The starting design was a nanobody modelled against a carbonic anhydrase from Candidatus Levybacteria.

Target: MSGKAKIGETFFTSVGCMDGRVQKAVGEYASLLFGAEYPDTITRAGLDGAFAKEDIDPEVYEAIKAMIFVSVDKHSSYGIIVHGHEECAGNPVAHDQHKKDIKKSVETIKKMVTGRNIEVRGVYVRLNPRIKIEVVI

Starting nanobody: EVQLQESGGGLVQAGGSLRLSCAASGRTFDIDFVGWFRQAPGKEREFVAEINLDSGSTYYADSVKGRFTISRDNAKNTVYLQMNSLKPEDTAVYYCAALRLSRGVKRYWGQGTQVTVSS

Co-folded model of the target and the binder:
């Protein structure tokens, strides 16, 4: 069972809510930003809220961390995009709170990957009146 | 369809300036982002700068921050990259790209323009 990238394959890491409406937009934006073809897509409902807590559930933290390190270490990820979105059932908060949650989640992931020299960015996805990406950090 | 055409590349001495243009034609009304990217020989393509066409917000790679400025002229459907204080390491083919997020996500690339900075 091989987790390593084949020669010529390029990957980035996407971390955010499982909501299907945002995956293509975030994926194409981050693919362009990082110059990498394939998204390693790591999701959990309301992830931006879950990772913004002062006391993150250890089982959630360790599960997400394990997947991030597969992407970073086995696939040589070009960068990590953290995302949250409008009207998220798993994190039902206002726009400004989502952006704060995304910033906090980025900080948590930067600490997690300290020593890997990997870029971590955060975006907020609007759904109304149409899909848009707002860069948070 | 959207077509992107870069122009303004050339040979310049270190410390000099160039302005690149990215002219868009076709169905341009729902493009969300335009970005500049560059690729030097034997290196991977890297992000340089982007502009959000809805908000006007800009982002820059650390290597060009303070030296390069991305801007737009909506009346001409053109995005510019003003490159100041050029260094030999800025030598590359520069590409513009556009991203549409609605009605099916779509990415468009220009053909590239060569920038060569001599020492």
């Amino acid at each position: 069972m091989s987790g390593k990238a084949k020669i010529g394959e390029t990957f980035f890491t996407s971390v955010g809510c499982m909501d299907g409406r945002v995956q293509k937009a975030v994926g194409e934006y981050a693919s362009l930003l990082f110059g990498a073809e394939y998204p390693d897509t790591i999701t959990r409902a309301g992830l931006d809220g879950a990772f913004a807590k002062e006391d993150i559930d250890p089982e959630v933290y360790e599960a997400i961390k394990a997947m991030i390190f597969v992407s970073v270490d086995k696939h040589s990820s070009y960068g990590i995009i953290v995302h949250g979105h409008e009207e998220c059932a798993g994190n039902p908060v206002a726009h400004d709170q989502h952006k704060k949650d995304i910033k906090k989640s980025v900080e948590t992931i930067k600490k997690m990957v300290t020593g890997r020299n990997i870029e971590v960015r955060g975006v907020y996805v609007r759904l109304n009146p149409r899909i848009k990406i707002e860069v948070v950090i | 369809e959207v077509q992107l055409q870069e122009s303004g590349g050339g040979l310049v001495q270190a410390g000099g300036s160039l302005r690149l243009s990215c002219a868009a034609s076709g169905r341009t009304f729902d493009i969300d982002f335009v970005g500049w990217f560059r690729q030097a020989p034997g290196k991977e393509r890297e992000f340089v700068a982007e502009i959000n066409l809805d908000s006007g917000s800009t982002y820059y790679a650390d290597s060009v921050k303070g030296r390069f400025t991305i801007s737009r002229d909506n009346a001409k459907n053109t995005v510019y990259l003003q490159m100041n204080s050029l260094k030999p390491e800025d030598t590359a083919v520069y590409y513009c790209a556009a991203l549409r997020l609605s009605r099916g996500v779509k990415r468009y690339w220009g053909q590239g323009t060569q920038v060569t900075v001599s020492s």

Residues are numbered sequentially along each chain, without antibody numbering. Every structure and every shift in binding came from computation, and none was checked by experiment.

The nanobody's CDR3 and framework lay across a target helix bearing Ala25, Glu28, Tyr29 and Leu32. Its CDR1 and CDR2 reached the target's Arg130, Lys132 and Ile133, where a loop runs into a strand.

## Step 1: positions 32, 59, 97

The binder received glutamate in place of Asp32, tryptophan in place of Tyr59 and proline in place of Ala97. The originals respectively paired with target Arg130, grazed Arg121 and touched Leu32. The variant scored far below the start. Trp59 packed against target Arg121 and Val135, but Glu32 left Arg130 for Lys132 and Ile133, possibly a costly trade.

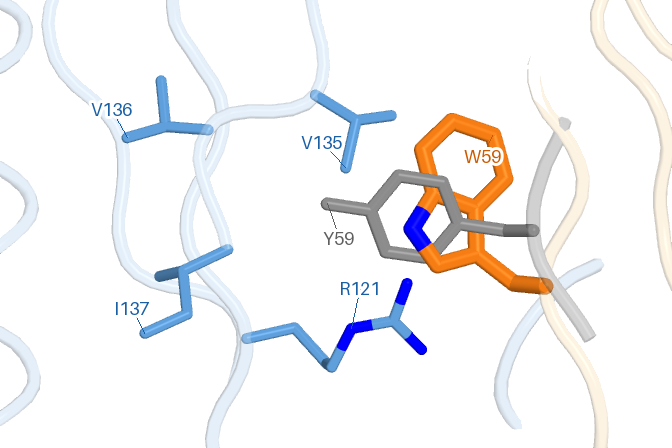
Tryptophan in place of Tyr59 near target Arg121 and Val135, with the old side chain gray, the new orange and the target blue. Throughout, dashed lines are the polar contacts of just the one model drawn; the description keeps to bonds found in a majority of the models.

## Step 2: positions 59, 99, 105

Next came arginine in place of Tyr59, methionine in place of Leu99 and glutamate in place of Val105. Tyr59 had skimmed target Arg121, while the other two rested on the helix. Binding was predicted to weaken sharply, and no reliable pose emerged. Arg59 and Glu105 may have been repelled by target Arg121 and Glu28, respectively.

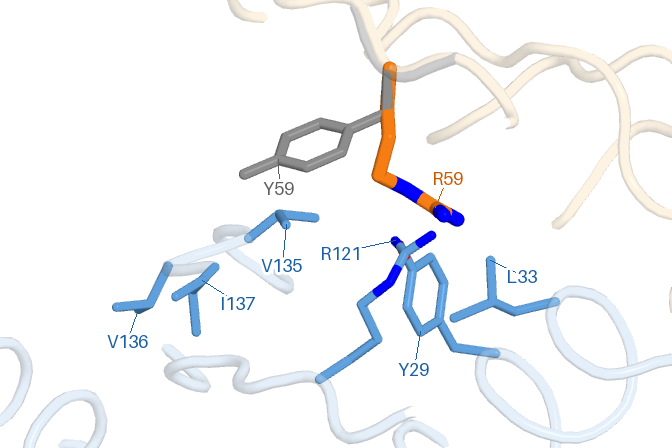
Arginine in place of Tyr59, overlaid on the earlier pose near target Arg121 and Val135.

## Step 3: positions 33, 102, 107

This step put leucine in place of Phe33, glycine in place of Ser102 and glutamine in place of Arg107. Phe33 had touched target Tyr29 and Ile133, Ser102 had brushed Arg130 and Ile131, and Arg107 had engaged Glu28, Ser31 and Leu32. It underperformed in silico. Leu33 lost target Ile133, and Gln107 lost Ser31 and traded the Glu28 salt bridge for a hydrogen bond, probably a weaker anchor.

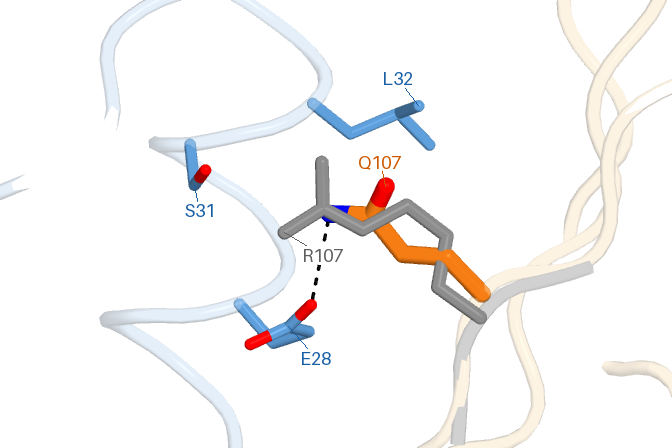
Glutamine in place of Arg107 beside target Glu28, Ser31 and Leu32.

## Step 4: positions 33, 59, 101

The swaps were tyrosine in place of Phe33, serine in place of Tyr59 and lysine in place of Leu101. Phe33 and Leu101 had both packed against target Ile133, and Tyr59 lay at the rim. A much weaker binder was expected, and its placement was uncertain. Lys101 may have brought an unwelcome charge onto a nonpolar patch beside target Lys132.

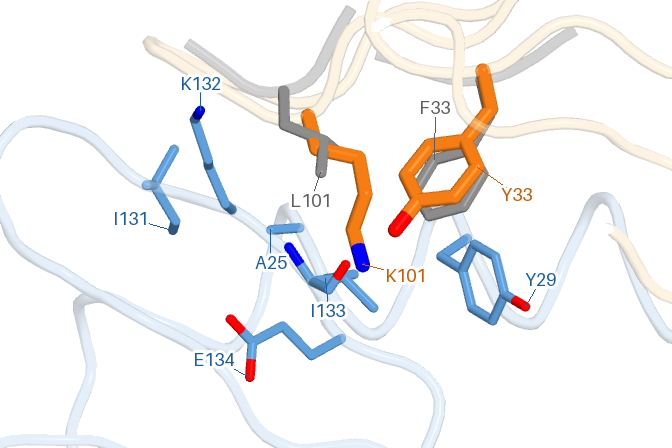
Lysine in place of Leu101 and tyrosine in place of Phe33, overlaid on the earlier pose near target Tyr29, Lys132 and Ile133.

## Step 5: position 101

Phenylalanine in place of Leu101 altered a residue touching target Ala25, Lys132 and Ile133. It scored about level with the start, which remained the running best. The ring gave up target Lys132 and added Tyr29 and Ile131, suggesting that this patch tolerated different hydrophobic shapes.

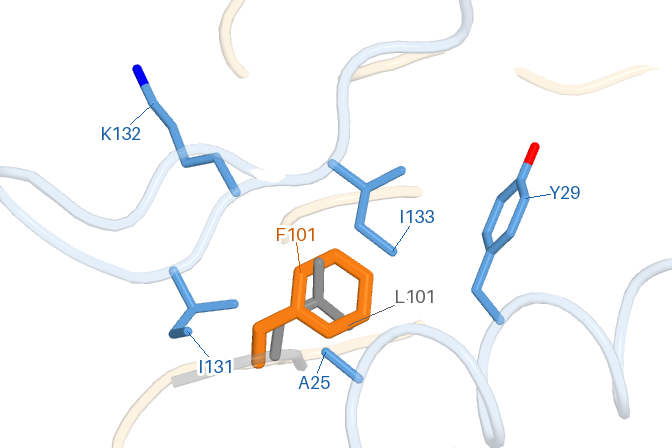
Phenylalanine in place of Leu101 among target Ala25, Tyr29, Ile131 and Ile133.

## Step 6: position 99

Arginine went in place of Leu99, which had leaned on target Glu28 and Tyr29. This was predicted to weaken binding greatly, leaving no trustworthy pose. Despite the nearby acid, a long charged chain probably fitted poorly against the helix.

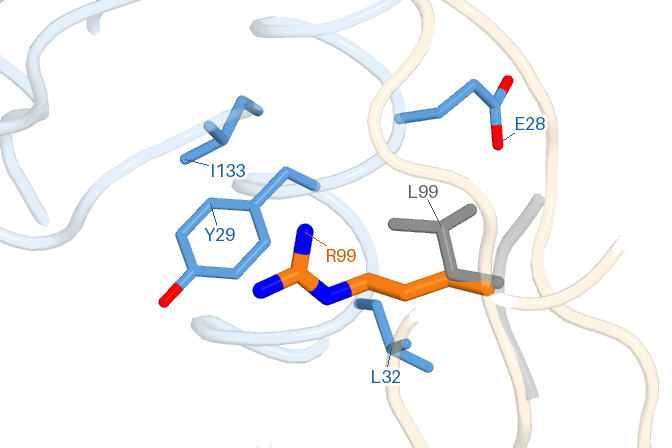
Arginine in place of Leu99, overlaid on the earlier pose near target Glu28, Tyr29 and Leu32.

## Step 7: positions 33, 50, 99

The variant had aspartate in place of Phe33, tyrosine in place of Glu50 and phenylalanine in place of Leu99. All three originals touched target Tyr29, Glu50 through a hydrogen bond. It scored far below the running best and could not be placed reliably, perhaps because so much changed around one ring.

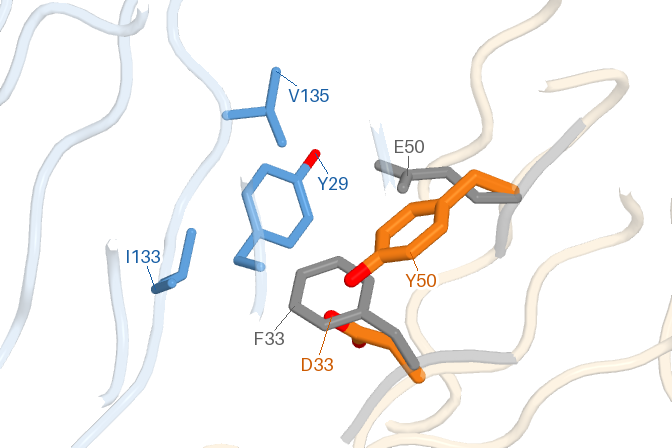
Tyrosine in place of Glu50 and aspartate in place of Phe33, overlaid on the earlier pose near target Tyr29 and Ile133.

## Step 8: positions 33, 50, 107

Tryptophan in place of Phe33, arginine in place of Glu50 and serine in place of Arg107 changed two partners of target Tyr29 and one of Glu28. The design underperformed heavily in silico, with no dependable pose. Crowding at Tyr29 and removal of the Glu28 salt bridge were both plausible causes.

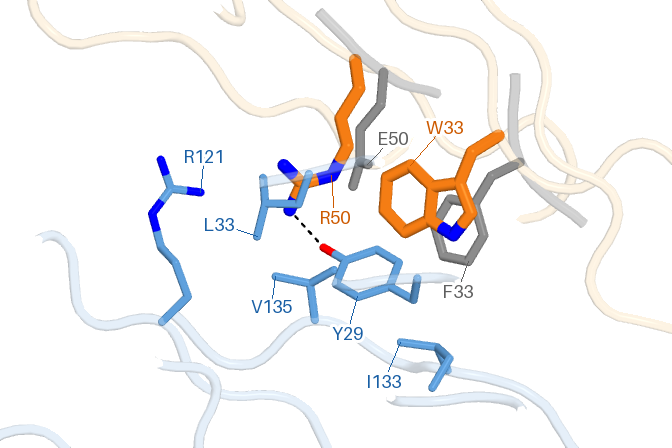
Arginine in place of Glu50 and tryptophan in place of Phe33 near target Tyr29, Arg121 and Ile133.

## Step 9: positions 52, 53, 59

This step introduced aspartate in place of Asn52, tryptophan in place of Leu53 and serine in place of Tyr59. Asn52 had hydrogen-bonded to the backbone of target Ile133, and the others made little or no contact. The trio was predicted to strengthen binding and became the running best. Asp52 paired with target Lys132 and binder Asp54 gained Arg130, while Trp53 and Ser59 hardly engaged. Charge matching probably helped, though no swap was isolated.

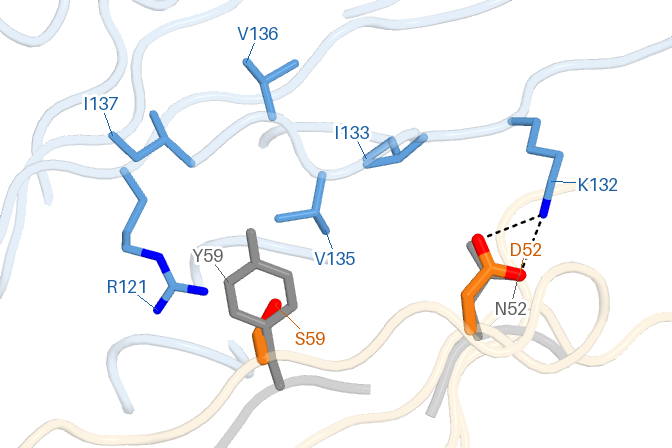
Serine in place of Tyr59 and aspartate in place of Asn52 near target Arg121, Lys132 and Ile133.

## Step 10: positions 54, 102, 107

Glycine went in place of both Asp54 and Ser102, with leucine in place of Arg107. Asp54 had paired with target Arg130 and Lys132, Ser102 had grazed the loop, and Arg107 had held Glu28. The result scored far below the running best. Gly54 made no lasting contact and Leu107 kept only target Leu32, so lost salt bridges were the likely cause.

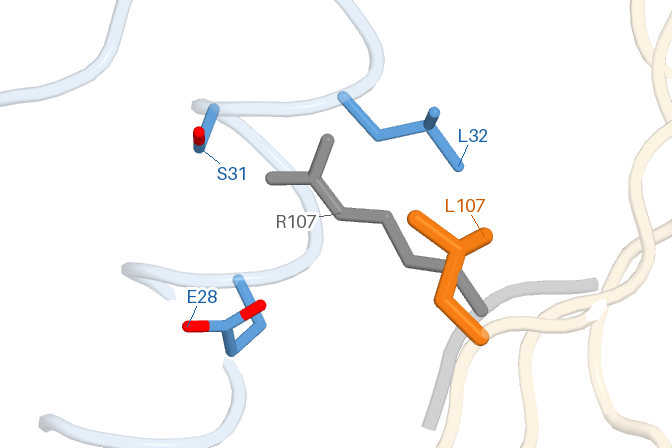
Leucine in place of Arg107 beside target Glu28, Ser31 and Leu32.

## Step 11: positions 50, 52, 54

CDR2 took aspartate in place of Glu50, glycine in place of Asp52 and isoleucine in place of Asp54. These had held target Tyr29, Lys132 and Arg130. The variant was expected to be a far weaker binder. It adopted a different pose, with Asp50 pairing with target Lys65 and the other two disengaged, suggesting that the original acids had helped orient the nanobody.

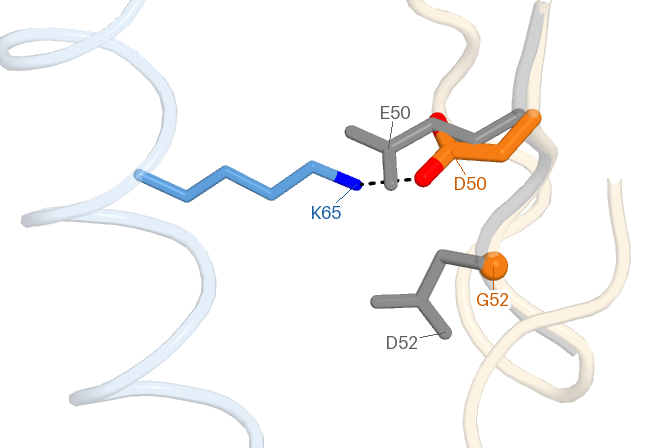
Aspartate in place of Glu50 and glycine in place of Asp52 near target Lys65, with the old binder overlaid on the new pose.

## Step 12: position 32

Isoleucine in place of Asp32 changed a salt-bridge partner of target Arg130. Predicted binding weakened steeply, and the pose became uncertain. A branched hydrocarbon presumably could not stand in for an acid beside this basic stretch.

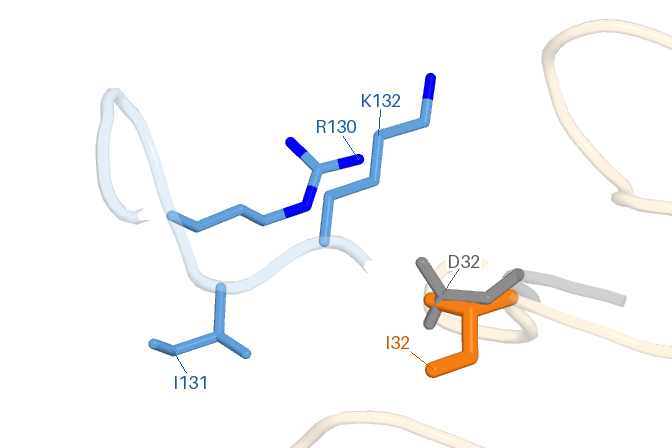
Isoleucine in place of Asp32 near target Arg130, Ile131 and Lys132.

## Step 13: position 99

Phenylalanine in place of Leu99 was tried alone, where the leucine now touched target Tyr29 and Leu32. It underperformed by a wide margin in silico. Phe99 kept only Leu32, while binder Arg107 lost target Ser31 and binder Trp109 lost target Leu32. The larger side chain apparently disturbed the fit along the helix.

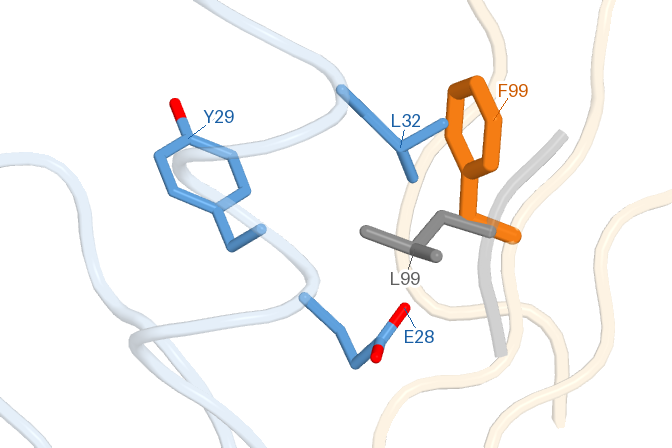
Phenylalanine in place of Leu99 beside target Glu28, Tyr29 and Leu32.

## Step 14: position 33

Histidine went in place of Phe33, which had packed against target Tyr29, Ile133 and Val135. It outperformed the running best in silico and was carried forward. His33 retained only Ile133, but binder Asp32 and Asp54 gained contacts with target Lys132, including a backbone hydrogen bond from Asp32. The smaller ring may have let them settle closer.

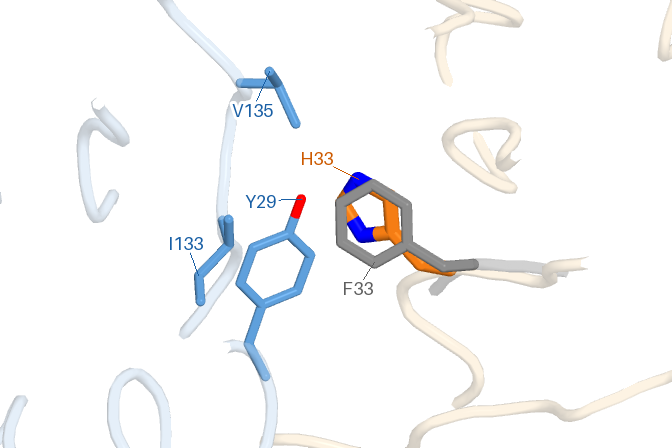
Histidine in place of Phe33 near target Tyr29, Ile133 and Val135.

## Step 15: positions 30, 50, 59

The swaps were proline in place of Asp30, valine in place of Glu50 and arginine in place of Ser59. Glu50 had bonded to target Tyr29 and Arg121, while the others made little or no contact. The variant scored far below the running best. Pro30 reached target Arg130, and Arg59 paired with Glu119 but sat near the like-charged Arg121. Val50 disengaged and binder Asp32 lost target Lys132, which probably outweighed the gains.

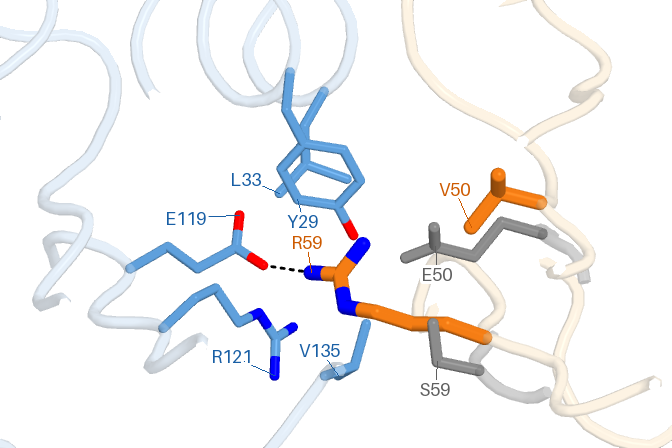
Arginine in place of Ser59 and valine in place of Glu50 near target Tyr29, Glu119 and Arg121.

## Step 16: positions 31, 101, 102

This step brought leucine in place of Ile31, valine in place of Leu101 and aspartate in place of Ser102. Ile31 had no stable partner, Leu101 touched target Ala25 and Ile133, and Ser102 touched Arg130. Expected to be a stronger binder, the design became the running best. Val101 added target Ile131, Asp102 hydrogen-bonded to that residue's backbone, and Leu31 grazed Arg130. A closer fit to the loop may explain the joint gain.

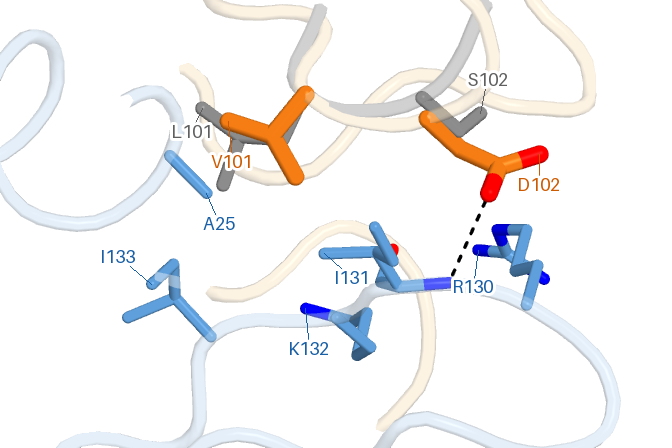
Valine in place of Leu101 and aspartate in place of Ser102 beside target Ala25, Arg130 and Ile131.

## Step 17: positions 32, 59, 97

The binder took asparagine in place of Asp32, glycine in place of Ser59 and methionine in place of Ala97. Asp32 had gripped target Lys132 and Ile133, and the others only skimmed the surface. Together they were predicted to weaken binding greatly. Asn32 kept the hydrogen bonds but lost the salt bridge. Met97 packed against target Leu32, while binder His33 and Glu44 lost their contacts, so either lost charge or added bulk could have been responsible.

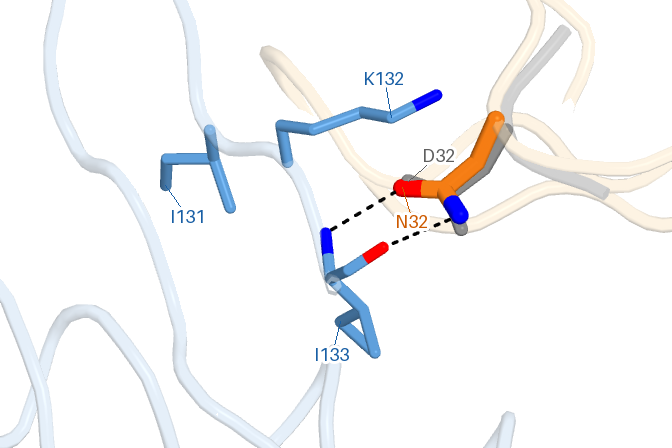
Asparagine in place of Asp32 beside target Ile131, Lys132 and Ile133.

## Step 18: positions 32, 52, 54

Asparagine went in place of both Asp32 and Asp54, with glutamate in place of Asp52. These acids had paired with target Lys132 and Arg130. The variant scored far below the running best and lacked a credible pose. Neutralizing two acids and lengthening the third probably undid the charge pairing.

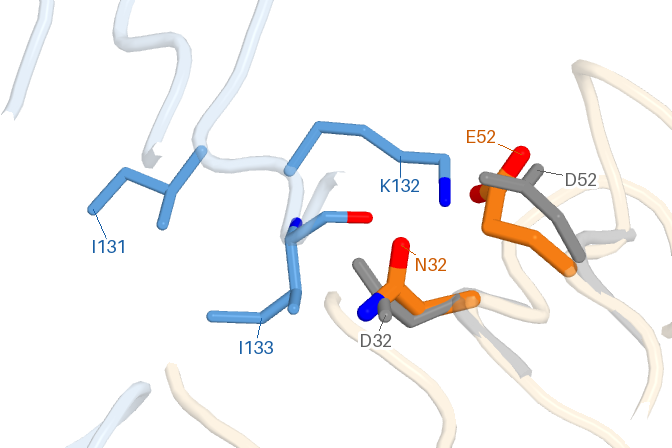
Asparagine in place of Asp32 and glutamate in place of Asp52, overlaid on the earlier pose near target Lys132 and Ile133.

## What the target wanted

The best design came from step 16 and carried Leu31, His33, Asp52, Trp53, Ser59, Val101 and Asp102. It was expected to be a far stronger binder than the start, with a confidently modelled interface.

Final nanobody: EVQLQESGGGLVQAGGSLRLSCAASGRTFDLDHVGWFRQAPGKEREFVAEIDWDSGSTSYADSVKGRFTISRDNAKNTVYLQMNSLKPEDTAVYYCAALRVDRGVKRYWGQGTQVTVSS

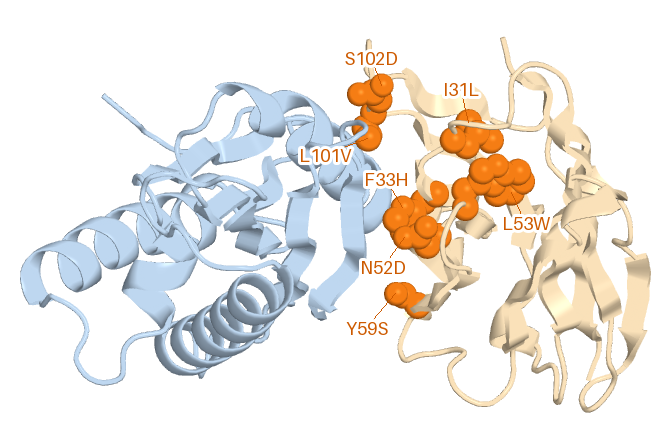
The final complex, with the target pale blue, the binder pale orange and changed side chains as orange spheres.

The predictions favored short acids at binder positions 32, 52 and 54 facing target Arg130 and Lys132, with Asp102 reaching the backbone of target Ile131. Around target Ile133, they preferred histidine to phenylalanine at binder position 33 and accepted several hydrophobic residues at 101.

Along the helix, they favored keeping binder Glu50 on target Tyr29, binder Arg107 on target Glu28, and leucine at position 99. Binder Phe37, Phe47 and Trp109 covered target Leu32 and Leu33, though they were never varied.

The clearest swaps to avoid were arginine or phenylalanine at binder position 99 and isoleucine at 32, each costly in silico on its own. Designs that stripped acids from CDR2 or replaced Arg107 also scored below the running best, although those swaps always came with others.